# Fitting a minibinder to methionine-rich loops

Methionine and proline side chains offer a binder greasy surfaces but few polar handles. At this site on a DUF1579 domain-containing protein from Lipacirellula, many sit in loops, so the problem is how to cover them while satisfying the polar backbone beside them.

The target: MRLYMIALTAFALMGARTLVRAQEMPELPKPQQEHKWLEQLVGDWEAQIEAQMGPGQPPLKAKATQSSTMLGDRWLVATSDGEMMGQPMTSVLTIGFDPAKEKYVGTFIASCGNELWTYEGQVSTDGKKLVLDTEGPNMMAPGSTAKYRETIEVKDKDHYHFTSSIEGPDGKMVQFMTAEYTRKK

The starting 90-residue minibinder: MLKLELKDNKGTLTLSSGKKVIVEKEGEEDLVFWFTVKSAETGKPLALIIVDAKTNMQMVMIFNNRDGLTDKDLIEIIDAIKEWIKEELQ

The two are predicted to dock like this:
């Protein structure tokens, strides 16, 4: 919205100064290194997903595919198609970086629910792990909300590891889902 | 409270919403029990419910669409499951 106001003002002044107009128009800031970090997640991926059923239990296993692209060199948009217990599930994950907040930001929506998940997070100091925090419906206590933490750890150009955890009543995080992503050719 | 009765690890509940569900015990280990919940009408999976009887805590994963389980539906099912577990451990 503010960019439109700036552009409109510059455009009106440009109409009065035809030879110097383009140099004086404000340009959008270029993407930062934090935006560029997301580019390593771009591509087509296969996911092997495991959901924890409890201590000592075999995990519930699922598979998905993911296609990820960059919007405007600023936003990762990851569309996933998979199934759980024979039911098709699709989702869209977005991740960007907000320079004003100095944080990664994102959203998640899925075909199986009505919740708009919103994330804030950071990349680790070694540059390999994105940690995203959110809050939403409590899978441990329906009718309440809980804090969730998701991690995306880049292993190499063709592999990344995903985890999801929920804050339990004692304040400790309980991991309930992992996924191994392998780049498709 | 609805009463869950399992025969061959499977039982039916009619929820206060009017929905009918099939609750199936999928397993147990170290006082942790897990159940699937399916629509009795369509056979579609609606939820996976894990109960740790040591802590009386649960974990719920929802697989529904617009005709899925509400929070009230889930609480009714969870309560029935916990009562069933309590009776089994006596």
């Amino acid at each position: 919205m503010r960019l439109y106001m700036i552009a409109l003002t510059a455009f009106a002044l440009m109409g009065a100064r035809t030879l110097v107009r383009a140099q004086e128009m404000p340009e959008l800031p270029k993407p930062q290194q934090e935006h560029k970090w997301l580019e390593q997640l771009v591509g087509d991926w296969e996911a092997q997903i495991e959901a924890q059923m409890g201590p000592g239990q075999p995990p519930l296993k699922a598979k998905a595919t993911q296609s990820s692209t960059m919007l405007g060199d600023r936003w990762l948009v990851a569309t996933s198609d998979g199934e759980m217990m024979g039911q098709p599930m699709t989702s869209v994950l977005t991740i960007g970086f907000d320079p004003a907040k100095e944080k990664y930001v994102g959203t998640f929506i899925a075909s199986c629910g009505n919740e708009l998940w919103t994330y804030e997070g950071q990349v680790s100091t070694d540059g390999k792990k994105l940690v995203l925090d959110t809050e939403g419906p409590n899978m441990m206590a329906p009718g309440s909300t809980a804090k969730y933490r998701e991690t995306i750890e880049v292993k190499d150009k063709d592999h990344y590891h995903f985890t999801s955890s929920i804050e339990g009543p004692d304040g400790k995080m309980v991991q309930f889902m992992t996924a191994e992503y392998t780049r498709k050719k | 409270m609805l009463k869950l009765e399992l025969k061959d690890n499977k039982g039916t509940l009619t929820l206060s919403s009017g929905k009918k569900v099939i609750v199936e015990k999928e397993g147990e280990e170290d006082l942790v029990f897990w159940f699937t919940v399916k629509s009795a009408e369509t056979g579609k999976p609606l939820a996976l419910i894990i109960v740790d009887a040591k802590t009386n805590m649960q974990m719920v994963m929802i697989f529904n669409n617009r005709d899925g389980l509400t929070d009230k539906d889930l609480i009714e099912i969870i309560d029935a499951i916990k009562e069933w577990i309590k009776e089994e451990l006596q």

Every structure and binding outcome here comes from computation, not experiment. Each design mutates the binder and is compared with the baseline, the best design so far.

## 1. F63M

Binder loop residue F63 only grazes target M84. If we make F63M, do we lose predicted affinity?

No, we gain it. M63 rests against target M84 and M85, and binder N64 gains a hydrogen bond to target Q87. A flexible chain probably settles between the methionines more easily than a rigid ring. F63M joins the baseline.

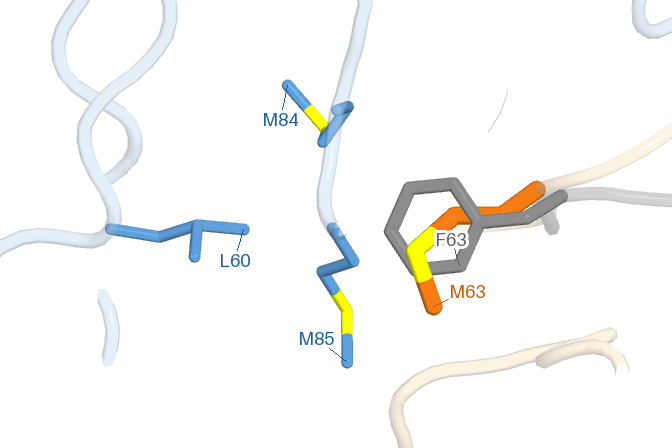
F63M beside target L60, M84 and M85, with the old side chain gray, the new one orange and target residues blue. Here and below, any dashes link polar atoms that lie close in one sampled model; some don't hold up in repeat predictions, and the text doesn't count them.

## 2. Q58E

In binder strand 5, Q58 lies against target M140 and hydrogen-bonds to its backbone. Would Q58E disrupt modelled binding?

Yes, severely, and no reliable pose emerges. Glutamine's amide can donate a hydrogen bond to a backbone carbonyl, whereas charged glutamate cannot, which may explain the loss. Q58 stays.

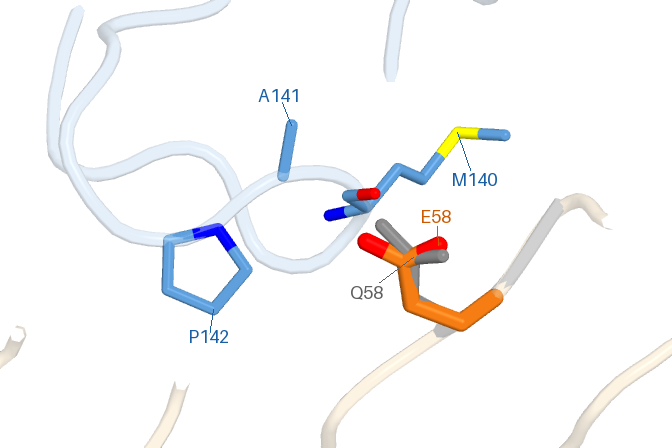
Q58E laid onto the baseline pose, near target M140, A141 and P142.

## 3. L74M

L74, on the binder's helix, touches target P142. If I introduce L74M, does predicted binding go down?

Yes, it drops. Methionine still reaches the proline, so the contacts alone don't explain this. Leucine's compact, branched shape may simply fit better, and it stays.

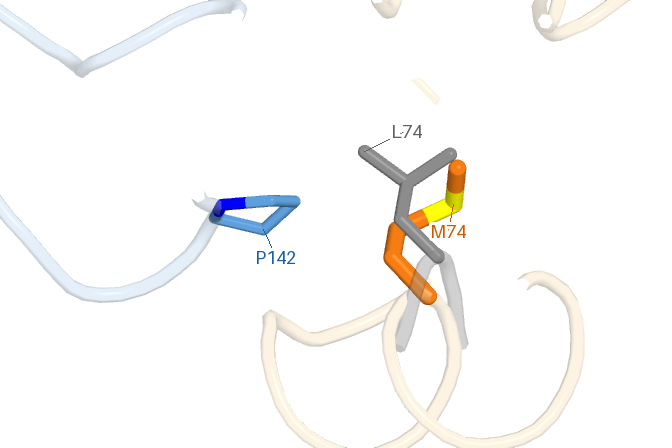
L74M beside target P142.

## 4. V60R

Binder V60, in strand 5, forms a backbone-to-backbone hydrogen bond with target M139. Does V60R send predicted binding up, down or leave it flat?

Far down, with no dependable placement of the binder. A long, charged side chain plausibly crowds the close approach that the backbones need. We keep valine.

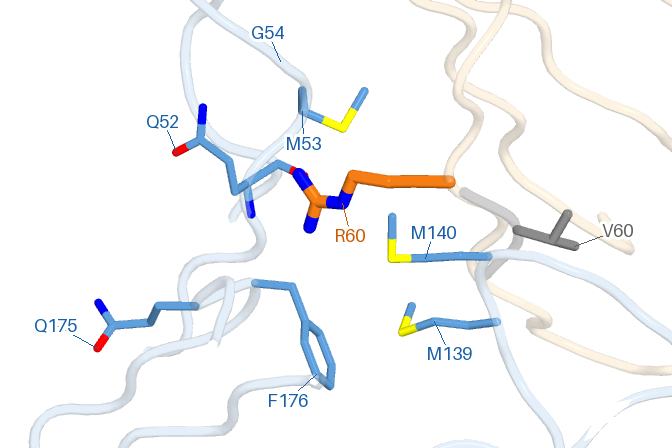
V60R laid onto the baseline pose, near target M53, M139, M140 and F176.

## 5. E29D

E29, in binder strand 2, brushes target G56 and Q57. If we make E29D, do we lose computed affinity?

No, it is about the same. D29 contacts target Q57 and hydrogen-bonds to it through both backbone and side chain. Such bonds may merely replace ones to water. The baseline is unchanged.

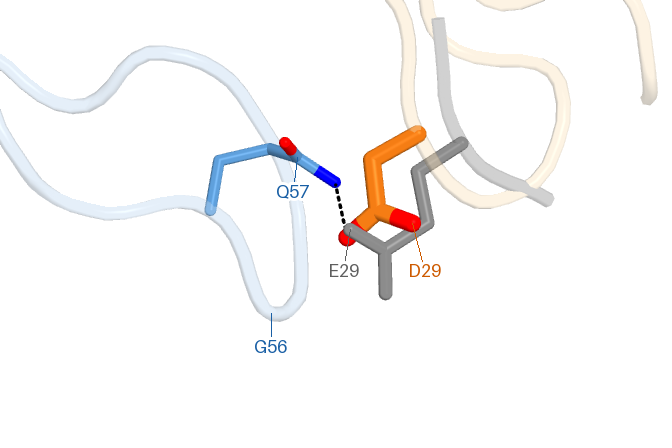
E29D beside target G56 and Q57.

## 6. W34M and K38R

In binder strand 3, W34 leans on target M53 and Q57, while K38 has no persistent target contact. Would W34M with K38R disrupt predicted binding?

No, the pair enhances it. M34 touches only target M53, R38 still makes no lasting contact, and binder N64 loses its bond to target Q87. A slimmer residue at 34 may ease packing, but neither mutation is tested alone. Both enter the baseline.

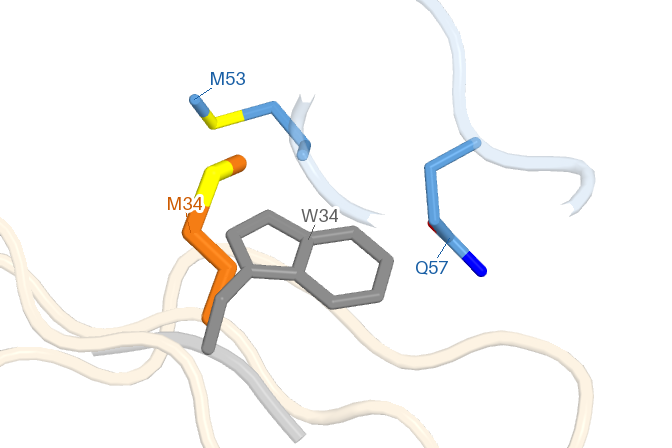
W34M beside target M53 and Q57.

## 7. M63Q and D71Y

Binder M63 covers target M84 and M85, and D71 on the binder's helix meets target P142 and G143. If I introduce M63Q and D71Y, does modelled binding go down?

Yes, sharply, leaving no trustworthy pose. Glutamine puts a polar group against greasy methionines, and tyrosine adds bulk beside the proline loop. Either could be responsible, and neither is kept.

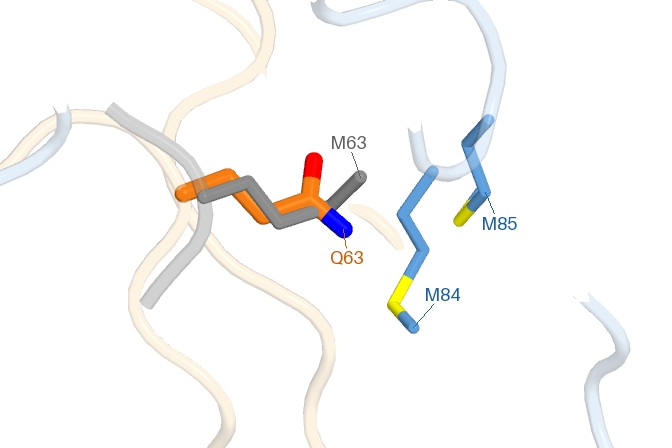
M63Q laid onto the baseline pose, near target M84 and M85.

## 8. L74F

Back on the helix, binder L74 sits against target P142. Up, down or flat: what does L74F do to predicted binding?

Down, by a lot. F74 has no stable target contact, and binder M34 and N65 lose target M53 and G113, respectively. Together with L74M, this suggests that shape matters here beyond hydrophobicity. Leucine remains.

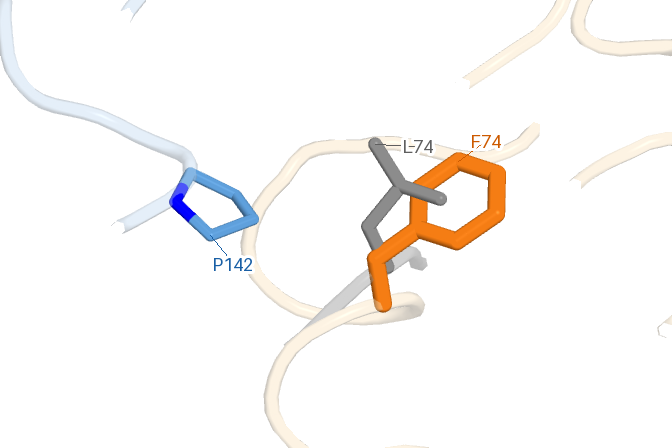
L74F beside target P142.

## 9. I50T

I50, in binder strand 4, presses against target M53. If we make I50T, do we lose predicted affinity?

No, we gain it. T50 keeps that contact and adds a hydrogen bond to the backbone of target M53. Threonine is branched like isoleucine, but its hydroxyl can satisfy a backbone group, a likely source of the gain.

Nearby, binder M34 shifts from target M53 to Q57, binder L48 reaches target L60, and binder M59 picks up target M53, while binder N65 loses target G113. I50T is carried forward.

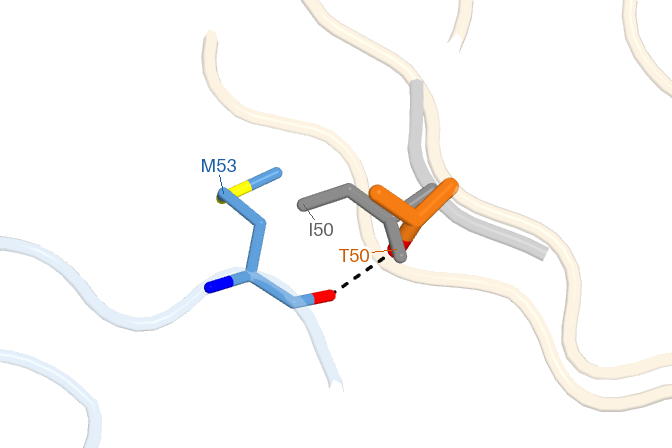
I50T beside target M53.

## 10. F33S and V60W

Binder F33, in strand 3, skims target Q57, while binder V60 pairs with the backbone of target M139 and touches P142. Would F33S with V60W disrupt computed binding?

Yes, it weakens. S33 still skims target Q57. W60 keeps the backbone pairing, spreads over target P137, N138, M139 and P142, and adds hydrogen bonds to the N138 and M139 backbones. However, binder M59 loses target M140, and binder D71 loses target P142.

Bulk at 60 may displace its neighbors, consistent with V60R, though F33S could also contribute. Both are discarded.

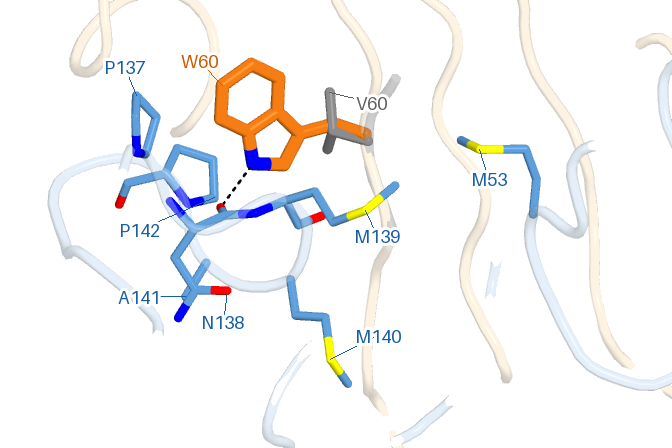
V60W beside target M53 and the stretch from P137 to P142.

## 11. K44M

Binder loop residue K44 lies along target Q87. If I introduce K44M, does predicted binding go down?

No, it holds roughly steady. M44 hardly reaches target Q87, and binder L48 loses target L60. The lysine's charge seems to matter little, but with no gain, K44 stays.

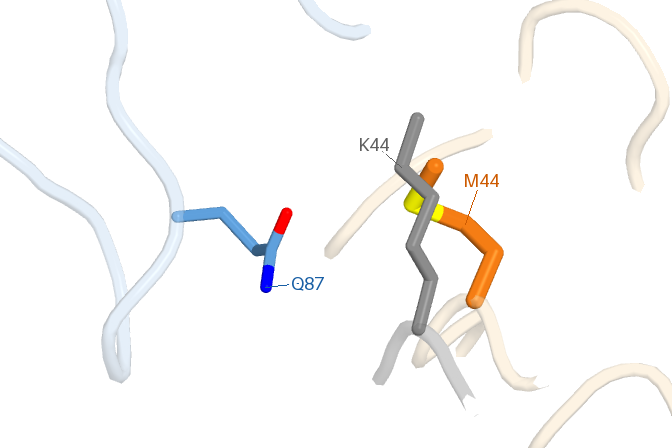
K44M beside target Q87.

## 12. E28S and T50I

Binder E28, in strand 2, grazes target Q57, and binder T50 touches target M53 and bonds to its backbone. Do E28S and T50I move modelled binding up, down or neither?

Down. S28 has no regular target contact, and I50 keeps the packing without the hydrogen bond. Binder E29 gains a backbone bond to target Q57 as binder V32 loses one. Binder M34 and L48 also lose target Q57 and L60, respectively.

Design 9 points to the missing hydroxyl, although E28S is not tested separately. The baseline stands.

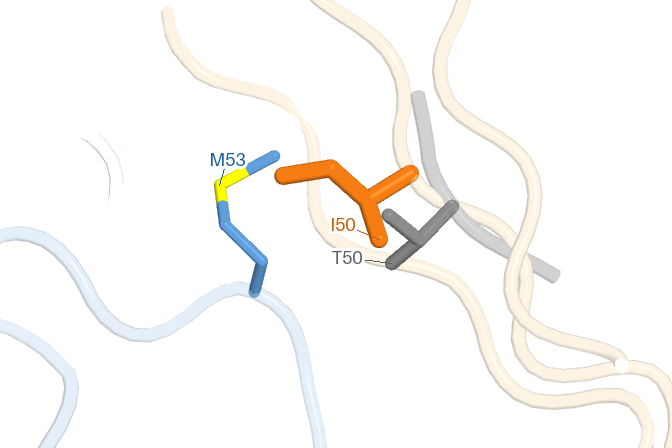
T50I beside target M53.

## 13. M59L

M59, in binder strand 5, nestles among target M53, M139, M140 and F176. If we make M59L, do we lose expected affinity?

Yes, it falls. L59 retains only target M53 and M139, apparently lacking the reach to span the whole hydrophobic patch. We keep methionine.

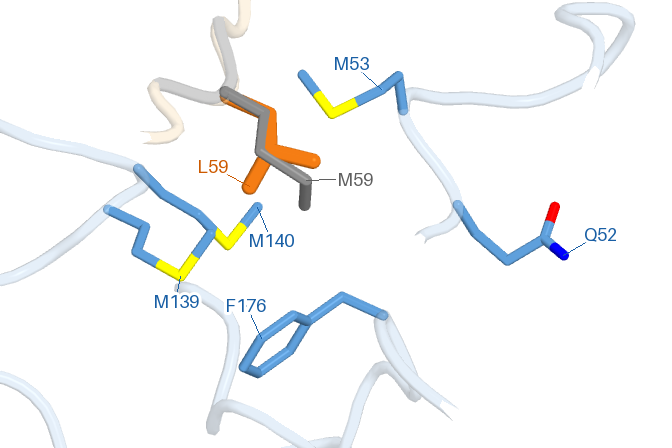
M59L among target M53, M139, M140 and F176.

## 14. P45A

Binder loop residue P45 meets target M85 and Q87. Would P45A disrupt predicted binding?

No, binding looks largely undisturbed. A45 keeps only target Q87, suggesting that the ring's contact with target M85 contributes little. The baseline retains proline.

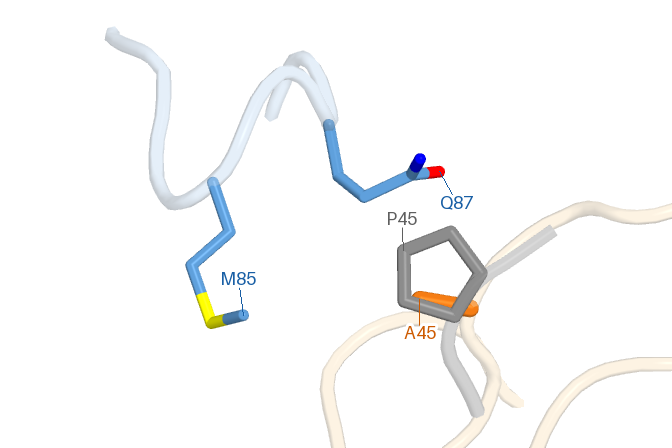
P45A beside target M85 and Q87.

## 15. I78Y

I78 is another binder helix residue touching target P142. If I introduce I78Y, does computed binding go down?

Yes, steeply. Y78 still touches the proline and binder M57 gains target M140, but binder D71 loses target P142. The larger ring may shift the helix against the loop. Isoleucine stays.

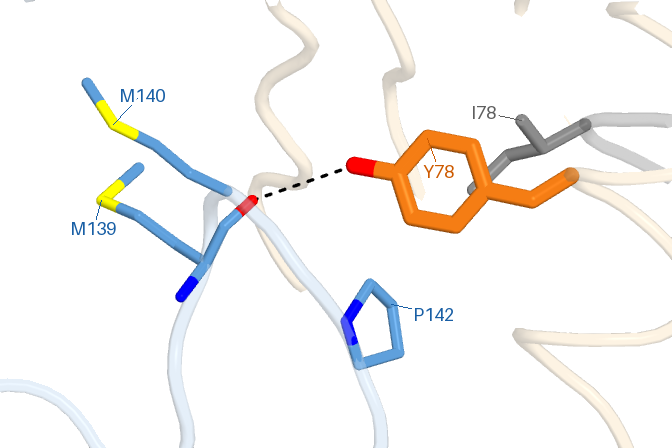
I78Y beside target M139, M140 and P142.

## 16. M59F

Binder M59 bridges target M53, M139, M140 and F176. Up, down or flat: how does M59F affect predicted binding?

Essentially flat. F59 reaches all four, and binder M34 regains target M53. Set beside M59L, this suggests that reach matters more than sulfur or aromaticity. M59 remains in the baseline.

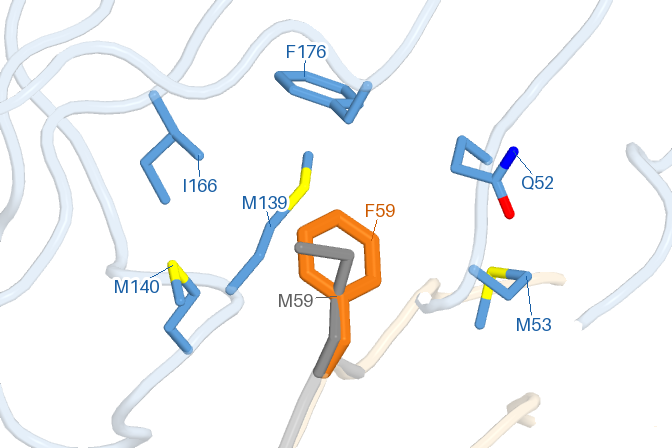
M59F among target M53, M139, M140 and F176.

## 17. K44Q

Binder K44 still rests on target Q87. If we make K44Q, do we lose modelled affinity?

No, it is roughly kept, although Q44 makes no sustained target contact. As with K44M, this contact appears dispensable. The mutation is not adopted.

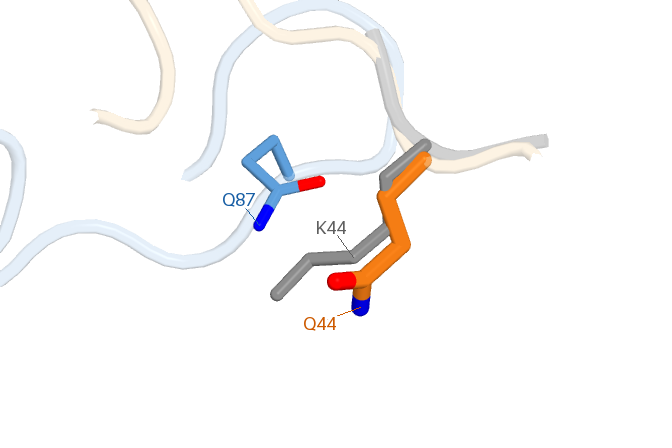
K44Q beside target Q87.

## What this target wants

The best design is design 9, carrying F63M, W34M, K38R and I50T. Its modelled interface is confident, and it is predicted to bind far better than the start.

Its sequence: MLKLELKDNKGTLTLSSGKKVIVEKEGEEDLVFMFTVRSAETGKPLALITVDAKTNMQMVMIMNNRDGLTDKDLIEIIDAIKEWIKEELQ

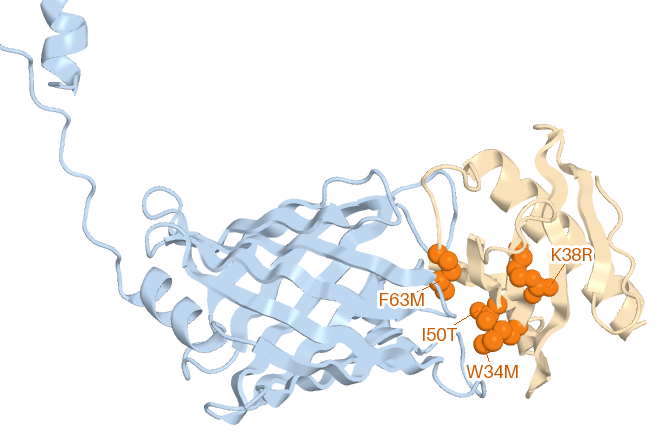
The final complex, with the target pale blue, the binder pale orange and side chains that differ from the start as orange spheres.

The predictions favor a binder strand fitted closely to target M139 and M140. That means an amide at binder position 58, a far-reaching hydrophobe such as methionine or phenylalanine at 59, and a compact valine at 60. Around target P142, they favor branched aliphatic residues, with leucine at binder position 74 and isoleucine at 78.

They also favor threonine at binder position 50 for the backbone of target M53, and methionine at 63 for target M84 and M85. Binder M34 and R38 are supported only as a pair, while positions 29, 44 and 45 tolerate the changes tried.

The predictions argue against an acid at binder position 58, a shorter hydrophobe at 59, bulky residues at 60, and aromatic rings at 74 or 78. Extra contacts appear to help little if making them disturbs the neighboring fit.